A computational binder design run against a DUF3297 family protein from Rheinheimera

Target, a DUF3297 family protein from Rheinheimera: MNDTTARPELPDRLSVQPRSPFYNAAVFEFDIGIRLNGKERFDVEEYCISEGWVKVPAGKAVDRRGQPLLMTMKGTVEAYYR

Starting antibody Fv, heavy chain (HC) then light chain (LC), each numbered sequentially: VH: QVQLTESGPGLVAPSQSLSITCTVSGFGFYGLSSHWVRQPPGKGLEWLVVIKLSGSTHYNSALKSRLSISKDNSKSQVFLKMNSLQTDDTAMYYCARGRTLEYWGQGTTLTVSS VL: DIELTQSPATLSVTPGDSVSLSCRASQSVGSYLHWYQQKSHESPRLLIKYASTLESGIPSRFSGSGSGTDFTLSINSVETEDFGMYFCQQNNQYPWTFGGGTKLEIK

Computed backbone of the complex, before any changes:
Amino acid sequence: MNDTTARPELPDRLSVQPRSPFYNAAVFEFDIGIRLNGKERFDVEEYCISEGWVKVPAGKAVDRRGQPLLMTMKGTVEAYYR
Amino acid sequence: QVQLTESGPGLVAPSQSLSITCTVSGFGFYGLSSHWVRQPPGKGLEWLVVIKLSGSTHYNSALKSRLSISKDNSKSQVFLKMNSLQTDDTAMYYCARGRTLEYWGQGTTLTVSS
Amino acid sequence: DIELTQSPATLSVTPGDSVSLSCRASQSVGSYLHWYQQKSHESPRLLIKYASTLESGIPSRFSGSGSGTDFTLSINSVETEDFGMYFCQQNNQYPWTFGGGTKLEIK
């Protein structure tokens, strides 16, 4: 059984949090890569290409639901399917 | 920077269940699928199961009735459960991440013996 | 299931030799064939993805070729750290499968 489903176009903004309005289950059938200023990152929880930022965990701190507290890093964002 | 650490029971009796945990250190990005792969002593590698970011799964059909995979994204953990263990389930169990298995943990040994 | 057959089972060489390892698939896997190295008491390490793409951080003496059913991993001028097991793996269809491995050992 092949994993060859047509890949949707990656959105301008995407979040890994299932409760976010920017979550996209169809995209998350595939592995996603993110670069910030040309450098690969493996800690991105949300990105926005047009606004030029990513959100990453701010250390080990968590909110009241146990989700990581996030900090925003600005730069040129590229998203791609791996 | 991404590191994977497996932890499990080490030794179990036949007919019992295996539960092992893969922990991703450093709040790893959840843009990669997670896999379990095993290797019996002195033998080759056998792919067991994948869980994708969406939560969808595929199981090795030879083992599907005995396997269960799940994850807890808030703890950066992936779990494998295997029921009805037999002596030939003795192996090193690895978690791996990515569609081309780019990242591997150190593995955890399971011995199934009376 | 797609069976991957690796040959030879064992390859004894002197450092500096150039070698080729074969992987044959029981049916076409396109370019969805990957190569891993496993040294004694270590986890597997990805070398080549999609038949011919060198993984970042892997020395250029490693290369891969092939498509469909016949694949080759080549090591130009084997170094002492290259001795160990080499596995091919396909992800063209489920279940994903590995070859039985080739042991590269010092002569």

The structures described here are computed models, and every effect on binding is likewise a computed judgment, drawn from how a structure prediction model scored the interface; nothing was measured.

The first mutant carried HC Ser33 to Asn, in CDR-H1. It was evaluated for its effect on binding to the target, and the predicted call was strongly unfavorable. In the parent sequence, Ser33 hydrogen-bonded to target Asp31 through both its backbone and its side chain. The model could not place the mutant with confidence, so no replacement contacts can be read. Asn is also polar, so its greater size may have been the problem at a tight spot. The parent sequence stayed as it was.

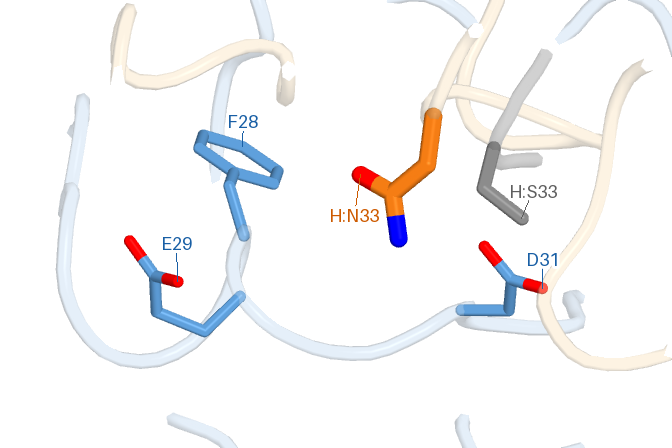
HC Ser33 to Asn, with the old side chain in gray, the new one in orange and target residues Phe28, Glu29 and Asp31 in blue. Dashes in these pictures mark polar contacts in a single prediction; the text counts only contacts that most of the models share.

The second mutant combined three CDR-H1 mutations: HC Gly28 to Gln, Tyr30 to Ile and Gly31 to Thr. With these applied, binding to the target was presumably enhanced. Tyr30 had packed only on target Glu45, whereas Ile30 packed against Val16, Asp43, Val44, Glu45 and Pro57 of the target and made a backbone-to-backbone hydrogen bond with Phe42. Thr31 kept Gly31's backbone bond to target Ile32, added one to Phe42, and used its side chain to reach the backbone of both. Gln28 made only slight contacts. A compact greasy side chain plausibly suits the patch around Val16 and Pro57, but the three mutations were not separated. All three were carried forward into a new parent sequence.

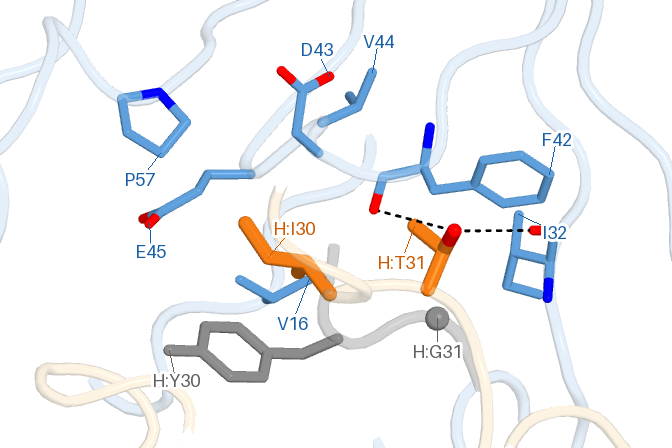
HC Tyr30 to Ile and Gly31 to Thr, shown with target residues Val16, Ile32, Phe42, Asp43, Val44, Glu45 and Pro57.

Next came two CDR-H2 mutations, HC Ser54 to Ile and His58 to Tyr. This variant's predicted affinity for the target was far lower than the parent sequence's. Ser54 had bonded backbone to backbone with target Phe28, packed on it, and hydrogen-bonded to target Glu29; His58 had no steady contact. The mutant's pose was not reliable enough to read. Ile cannot offer a side-chain hydrogen bond to Glu29, which may have contributed, though the mutations were not tested apart. Neither was kept.

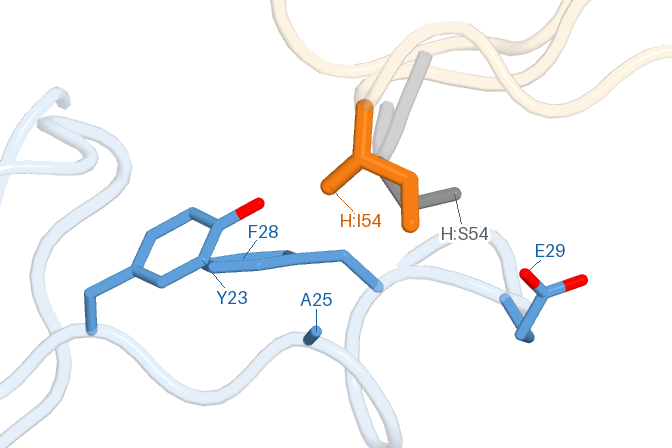
HC Ser54 to Ile, shown with target residues Tyr23, Ala25, Phe28 and Glu29.

The fourth mutant paired HC Tyr103 to Asp, in CDR-H3, with LC Tyr32 to Phe, in CDR-L1. Against the target, it was predicted to perform worse than the parent sequence. Tyr103 had packed on target Phe42, and Asp103 touched nothing steadily. LC Phe32 still packed on target Thr4, as Tyr had. Around Phe42 the losses spread: HC Phe29 no longer packed there, and HC Ile30 lost its backbone bond to Phe42 and its contact with Asp43. A charged side chain is probably a poor partner for an aromatic ring. The parent sequence was retained.

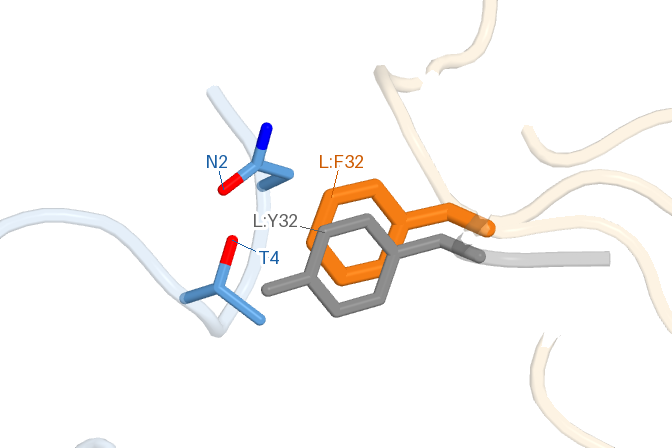
LC Tyr32 to Phe, shown with target residues Asn2 and Thr4.

The fifth mutant carried HC Leu32 to Tyr, in CDR-H1, and LC Tyr50 to Leu, in CDR-L2. The binder bearing this pair was predicted to underperform the parent sequence by a wide margin. Leu32 had packed on target Asp31, Phe42 and Arg82; Tyr32 kept the last two and gained a hydrogen bond to Arg82. LC Tyr50's side-chain bond to the backbone of Arg82 disappeared with Leu. HC Ile30 also lost its backbone bond to Phe42 and its packing on Pro57, and HC Thr31 its side-chain bond to the backbone of Ile32. The bulkier Tyr32 may have disturbed its neighbors, but the pair leaves that open. Neither mutation was kept.

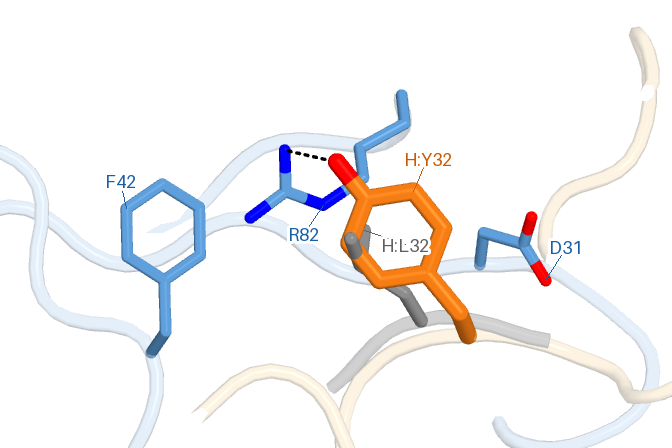
HC Leu32 to Tyr, shown with target residues Asp31, Phe42 and Arg82.

The sixth mutant had a single change, HC Tyr103 to Phe. The predicted effect on the binder's hold on the target was a tighter one. Phe103 packed on target Phe42 just as Tyr103 had. Elsewhere, HC Arg99 gained a salt bridge with target Asp3, and LC Tyr94 came to pack on target Met1. Removing a polar hydroxyl probably suits a contact between two aromatic rings. Phe103 was carried forward.

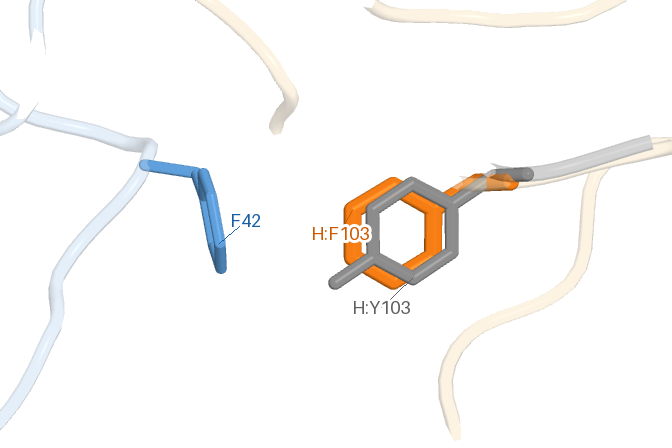
HC Tyr103 to Phe, shown with target residue Phe42.

The seventh mutant joined HC Arg99 to Thr, in CDR-H3, with LC Asn92 to Phe and Gln93 to Trp, in CDR-L3. Evaluated for its effect on binding, it drew a predicted call of neutral. Thr99 lost the salt bridge to target Asp3 but kept Arg99's backbone bond to Asp31 and its packing there, and also packed on Arg82. LC Phe92 exchanged a hydrogen bond to target Asn2 for one made by its own backbone, and packed on Thr4. LC Trp93 packed on Met1 and Asn2, where Gln93 had only grazed Met1. The new packing may have offset the lost charge pairing. The parent sequence was left unchanged.

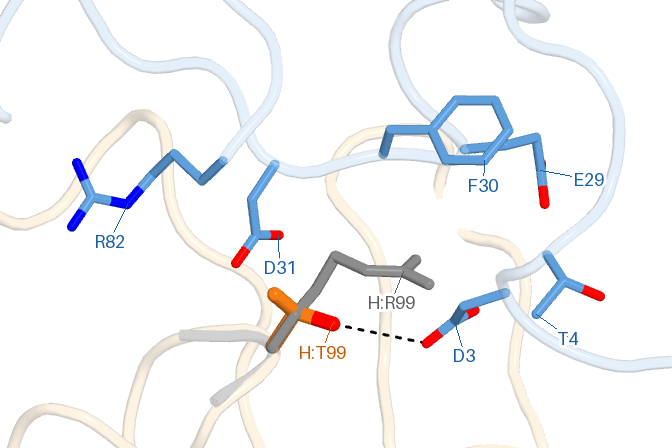
HC Arg99 to Thr, shown with target residues Asp3, Thr4, Glu29, Phe30, Asp31 and Arg82.

The eighth mutant combined HC Ile30 to Glu, Thr31 to Gly and Phe103 to Tyr. With these applied, binding was presumably much reduced. The mutations replaced Ile30's broad packing, Thr31's hydrogen bonds to target Ile32 and Phe42, and the Phe103 contact with Phe42. No trustworthy pose emerged for the mutant. A negative charge at position 30 would probably sit badly near target Asp43 and Glu45, though the blame cannot be divided among the three. All were dropped.

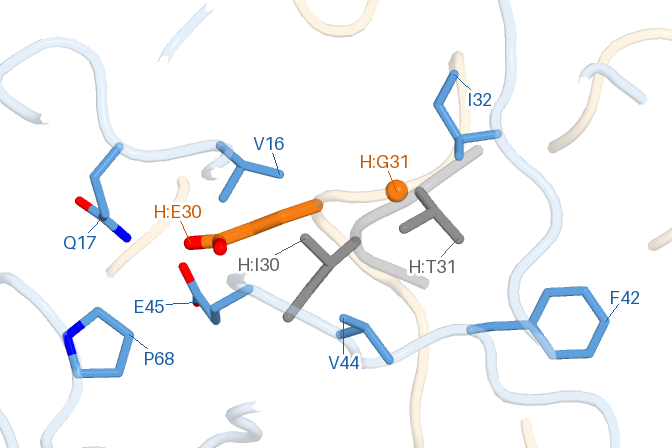
HC Ile30 to Glu and Thr31 to Gly, with the variant laid onto the earlier design's pose, shown with target residues Val16, Gln17, Ile32, Phe42, Val44, Glu45 and Pro68.

The ninth mutant changed only HC Ile30, to Trp. Its predicted affinity for the target was lower than the parent sequence's. Trp30 packed on target Val16 and Glu45 but gave up Asp43, Val44, Pro57 and the backbone bond to Phe42. Neighboring HC Thr31 lost both its bonds to Phe42. Trp is greasy too, so its bulk is the likelier fault. Ile30 stayed.

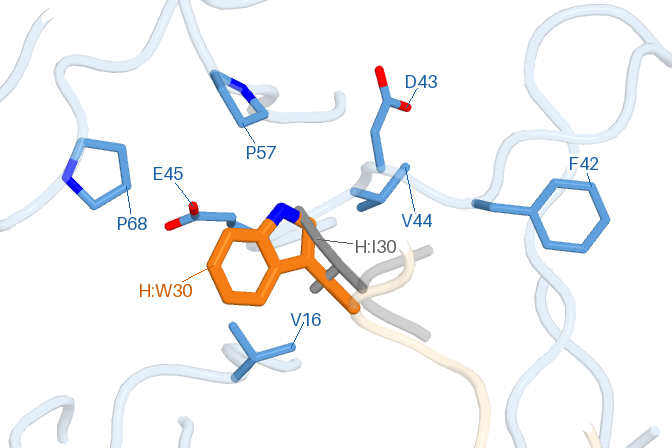
HC Ile30 to Trp, shown with target residues Val16, Phe42, Asp43, Val44, Glu45, Pro57 and Pro68.

The tenth mutant carried HC Ile30 to Tyr, Leu53 to Met and Phe103 to Leu. Against the target, it was predicted to do worse than the parent sequence. Tyr30 and Leu103 had no steady contacts, while Met53, in CDR-H2, kept Leu53's packing on target Phe28 and added Val16. HC Thr31 again lost its bonds to Phe42. LC Lys49 no longer sat near the like-charged target Arg82, a change that might have been expected to help. The lost packing at positions 30 and 103 is a plausible reason for the decline, without showing which mattered more. None of the three was kept.

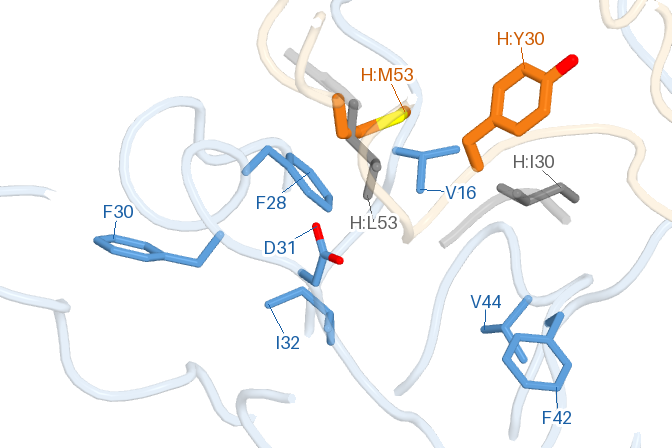
HC Ile30 to Tyr and Leu53 to Met, shown with target residues Val16, Phe28, Phe30, Asp31, Ile32, Phe42 and Val44.

The eleventh mutant paired HC Leu53 to Asp with His58 to Val, both in CDR-H2. The binder bearing them was predicted to underperform the parent sequence. Asp53 still packed on target Phe28, and Val58 lost only a faint touch on Met1. HC Ser54 gained packing on Glu29, while HC Thr31 lost its side-chain bond to the backbone of Phe42. Charge against the aromatic Phe28 is a likely handicap, but the pair was not split. The parent sequence stood.

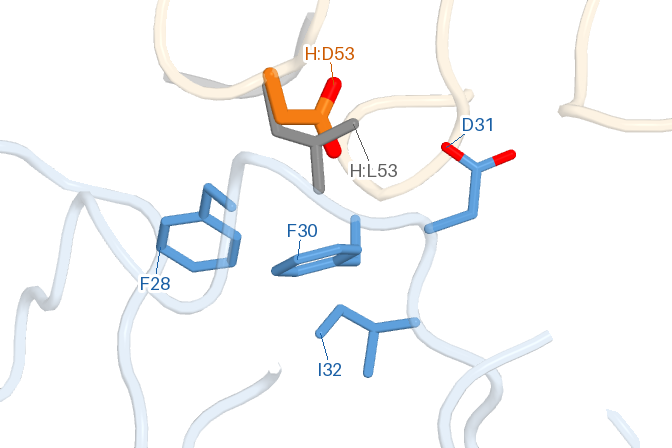
HC Leu53 to Asp, shown with target residues Phe28, Phe30, Asp31 and Ile32.

The twelfth mutant carried HC Gln28 to Asn and Ile30 to Leu. The predicted hold on the target was neither tighter nor looser. Asn28 packed on target Asp43, which Gln28 had only brushed. Leu30 kept Val16 but lost its other packing partners and the backbone bond to Phe42. Those losses would suggest a weaker binder, so the contacts do not explain the result. Neither mutation was carried forward.

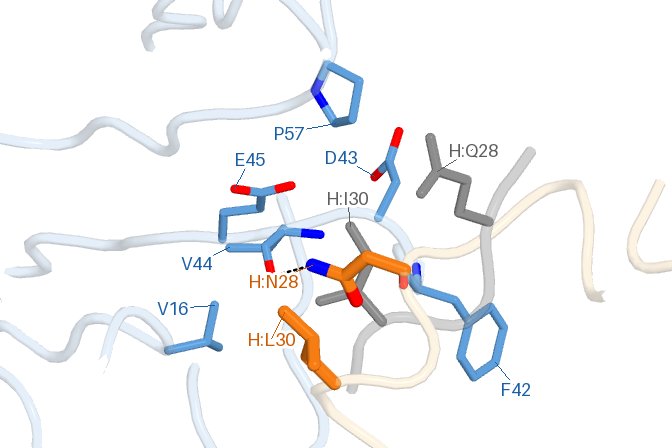
HC Ile30 to Leu and Gln28 to Asn, shown with target residues Val16, Phe42, Asp43, Val44, Glu45 and Pro57.

The thirteenth mutant joined HC Leu32 to Tyr with Arg99 to Thr. Evaluated against the target, it received a strongly unfavorable predicted call. Tyr32 again packed on Phe42 and Arg82 and hydrogen-bonded to Arg82, without Leu32's contact with Asp31. Thr99 lost the salt bridge to Asp3, though it hydrogen-bonded to Asp31 through backbone and side chain and packed on Met1. HC Ile30 lost its backbone bond to Phe42 and its packing on Asp43 and Pro57. Since Thr99 had been tolerated in other company, the larger Tyr32 is the likelier culprit. Both mutations were discarded.

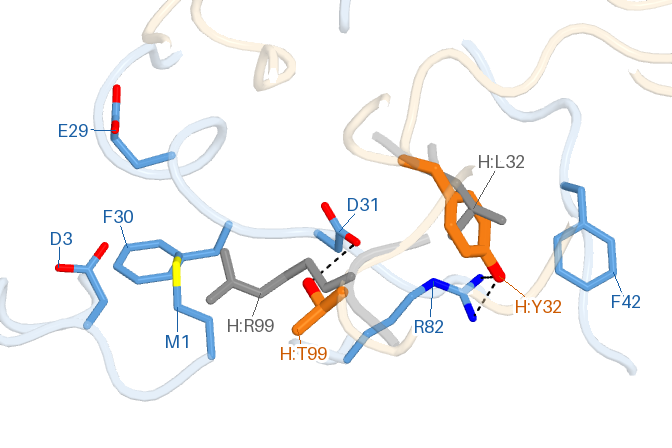
HC Arg99 to Thr and Leu32 to Tyr, shown with target residues Met1, Asp3, Glu29, Phe30, Asp31, Phe42 and Arg82.

The fourteenth mutant changed only LC Tyr32, to Pro. With it applied, binding was presumably maintained. Pro32 lost Tyr32's hydrogen bond and packing on target Thr4, and LC Tyr94 stopped packing on Met1. These contacts probably contribute little. The parent sequence kept its Tyr.

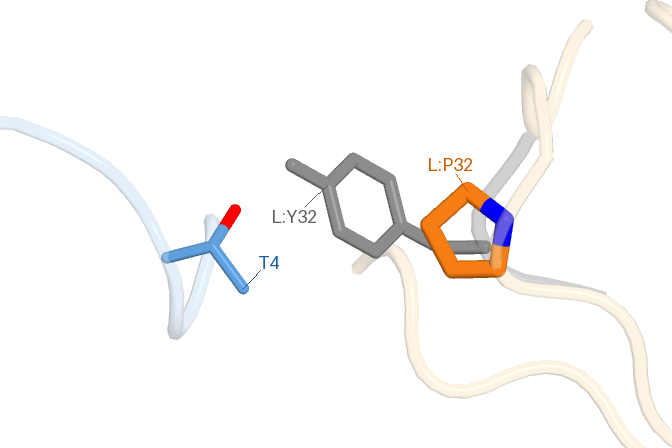
LC Tyr32 to Pro, shown with target residue Thr4.

The fifteenth mutant carried HC Leu53 to Glu alone. Its predicted affinity was lower than the parent sequence's. Glu53 still packed on target Phe28, while HC Arg99 drew near the like-charged target Arg7. As a charged residue, Glu is probably less at ease against Phe28 than Leu. Leu53 remained.

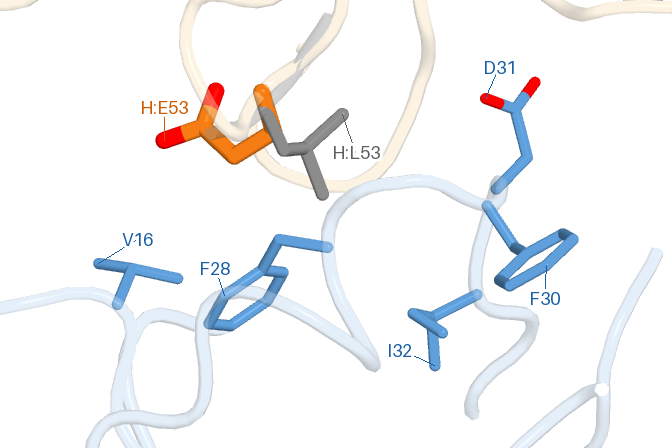
HC Leu53 to Glu, shown with target residues Val16, Phe28, Phe30, Asp31 and Ile32.

The sixteenth mutant combined three CDR-H1 mutations, HC Phe27 to Tyr, Thr31 to Asp and Leu32 to Ile. Against the target, it was predicted to perform far worse than the parent sequence. At stake were Phe27's packing on target Phe42, Thr31's bonds to Ile32 and Phe42, and Leu32's packing on Asp31, Phe42 and Arg82. The mutant's pose was too uncertain to show what replaced them. A charged Asp31 probably fits poorly against target Ile32, but any of the three could have contributed. None was kept.

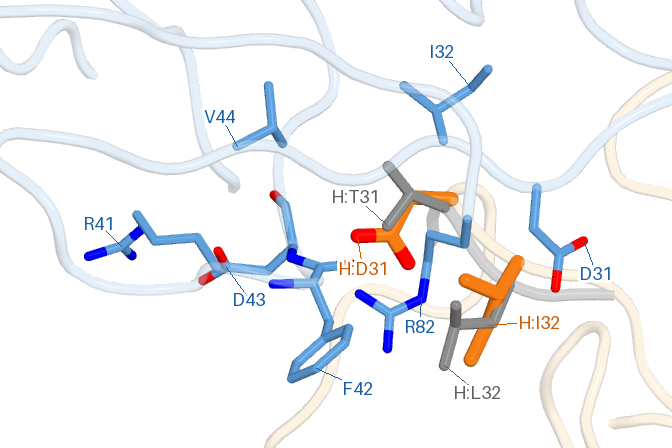
HC Thr31 to Asp and Leu32 to Ile, with the variant laid onto the earlier design's pose, shown with target residues Asp31, Ile32, Arg41, Phe42, Asp43, Val44 and Arg82.

The seventeenth mutant paired HC Phe29 to Ile, in CDR-H1, with LC Tyr50 to Phe, in CDR-L2. The binder bearing them was predicted to outperform the parent sequence. Ile29 only grazed target Phe42, on which Phe29 had packed, and LC Phe50 lost Tyr50's side-chain bond to the backbone of Arg82. HC Arg99 stopped packing on Asp31 and sat near Arg7, and HC Glu102 came close to Asp31, both pairs of like charge. Nothing in these contacts accounts for the gain. Both mutations were carried forward.

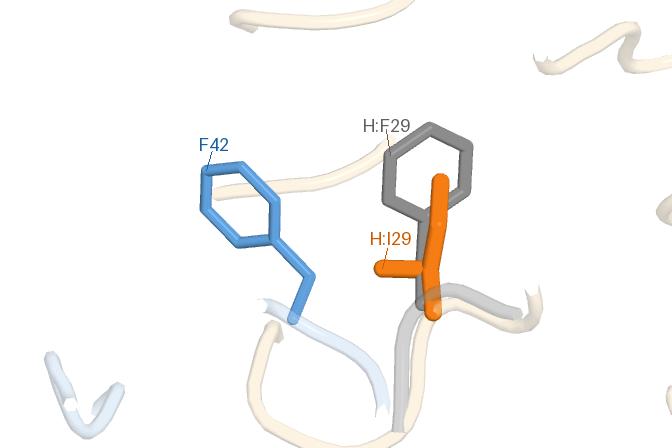
HC Phe29 to Ile, shown with target residue Phe42.

The eighteenth mutant changed HC Phe103 to Ser. The predicted effect was a looser hold on the target. Ser103 lost the packing on target Phe42, and HC Ile30 lost Val44, while HC Phe27 gained a contact with Asp43. Ser is probably too small and polar to replace an aromatic ring here. Phe103 stayed.

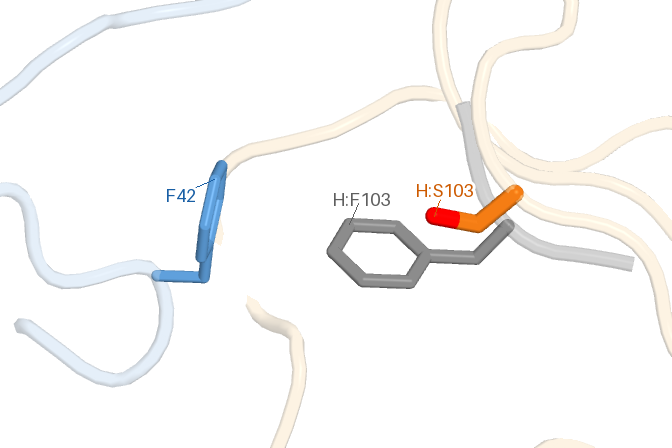
HC Phe103 to Ser, shown with target residue Phe42.

That was the last trial, so the seventeenth mutant finished as the best design, with predicted binding far stronger than the starting antibody's. It differs from the start by HC Gly28 to Gln, Phe29 to Ile, Tyr30 to Ile, Gly31 to Thr and Tyr103 to Phe, and by LC Tyr50 to Phe.

Best design, HC then LC: VH: QVQLTESGPGLVAPSQSLSITCTVSGFQIITLSSHWVRQPPGKGLEWLVVIKLSGSTHYNSALKSRLSISKDNSKSQVFLKMNSLQTDDTAMYYCARGRTLEFWGQGTTLTVSS VL: DIELTQSPATLSVTPGDSVSLSCRASQSVGSYLHWYQQKSHESPRLLIKFASTLESGIPSRFSGSGSGTDFTLSINSVETEDFGMYFCQQNNQYPWTFGGGTKLEIK

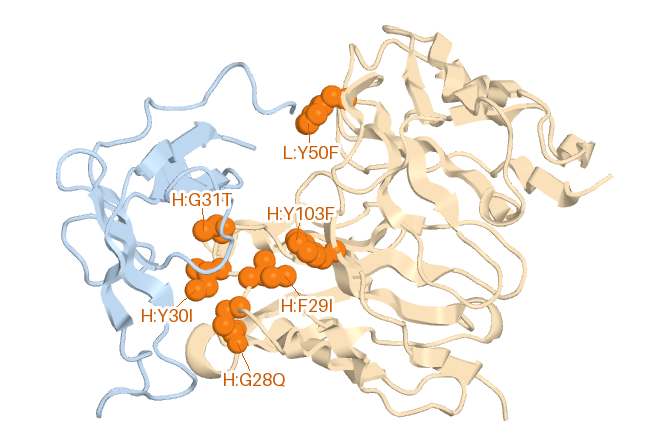
The whole final complex, with the target in pale blue, the binder in pale orange and the side chains that differ from the start as orange spheres.

For this target, the predictions favor a heavy chain whose CDR-H1 and CDR-H3 close around target Phe42. HC position 103 wants an aromatic side chain without a hydroxyl: Phe beat Tyr and Ser in single changes, and Asp and Leu appeared only in weaker combinations. HC position 30 favors a compact greasy residue. Ile beat Trp directly, Leu held level alongside another mutation, and Tyr and Glu fared worse in mixed company. HC Thr31 is worth keeping for its bonds to Ile32 and Phe42, though Gly and Asp were tried there only in combinations.

HC position 32 favors Leu; both mutants with Tyr there fell sharply, each with a second mutation. HC Ser33 should stay small and keep its bonds to target Asp31, and HC Ser54 probably should remain to serve Phe28 and Glu29. HC position 53 wants an uncharged, greasy side chain on Phe28, since Glu alone, and Asp with a partner, weakened the predicted binding. The light chain looks more forgiving: Pro at position 32 cost nothing noticeable, and Phe at position 50 was part of a gain. Above all, the predictions advise against bulk or negative charge at HC position 30 and against losing the aromatic ring at HC position 103.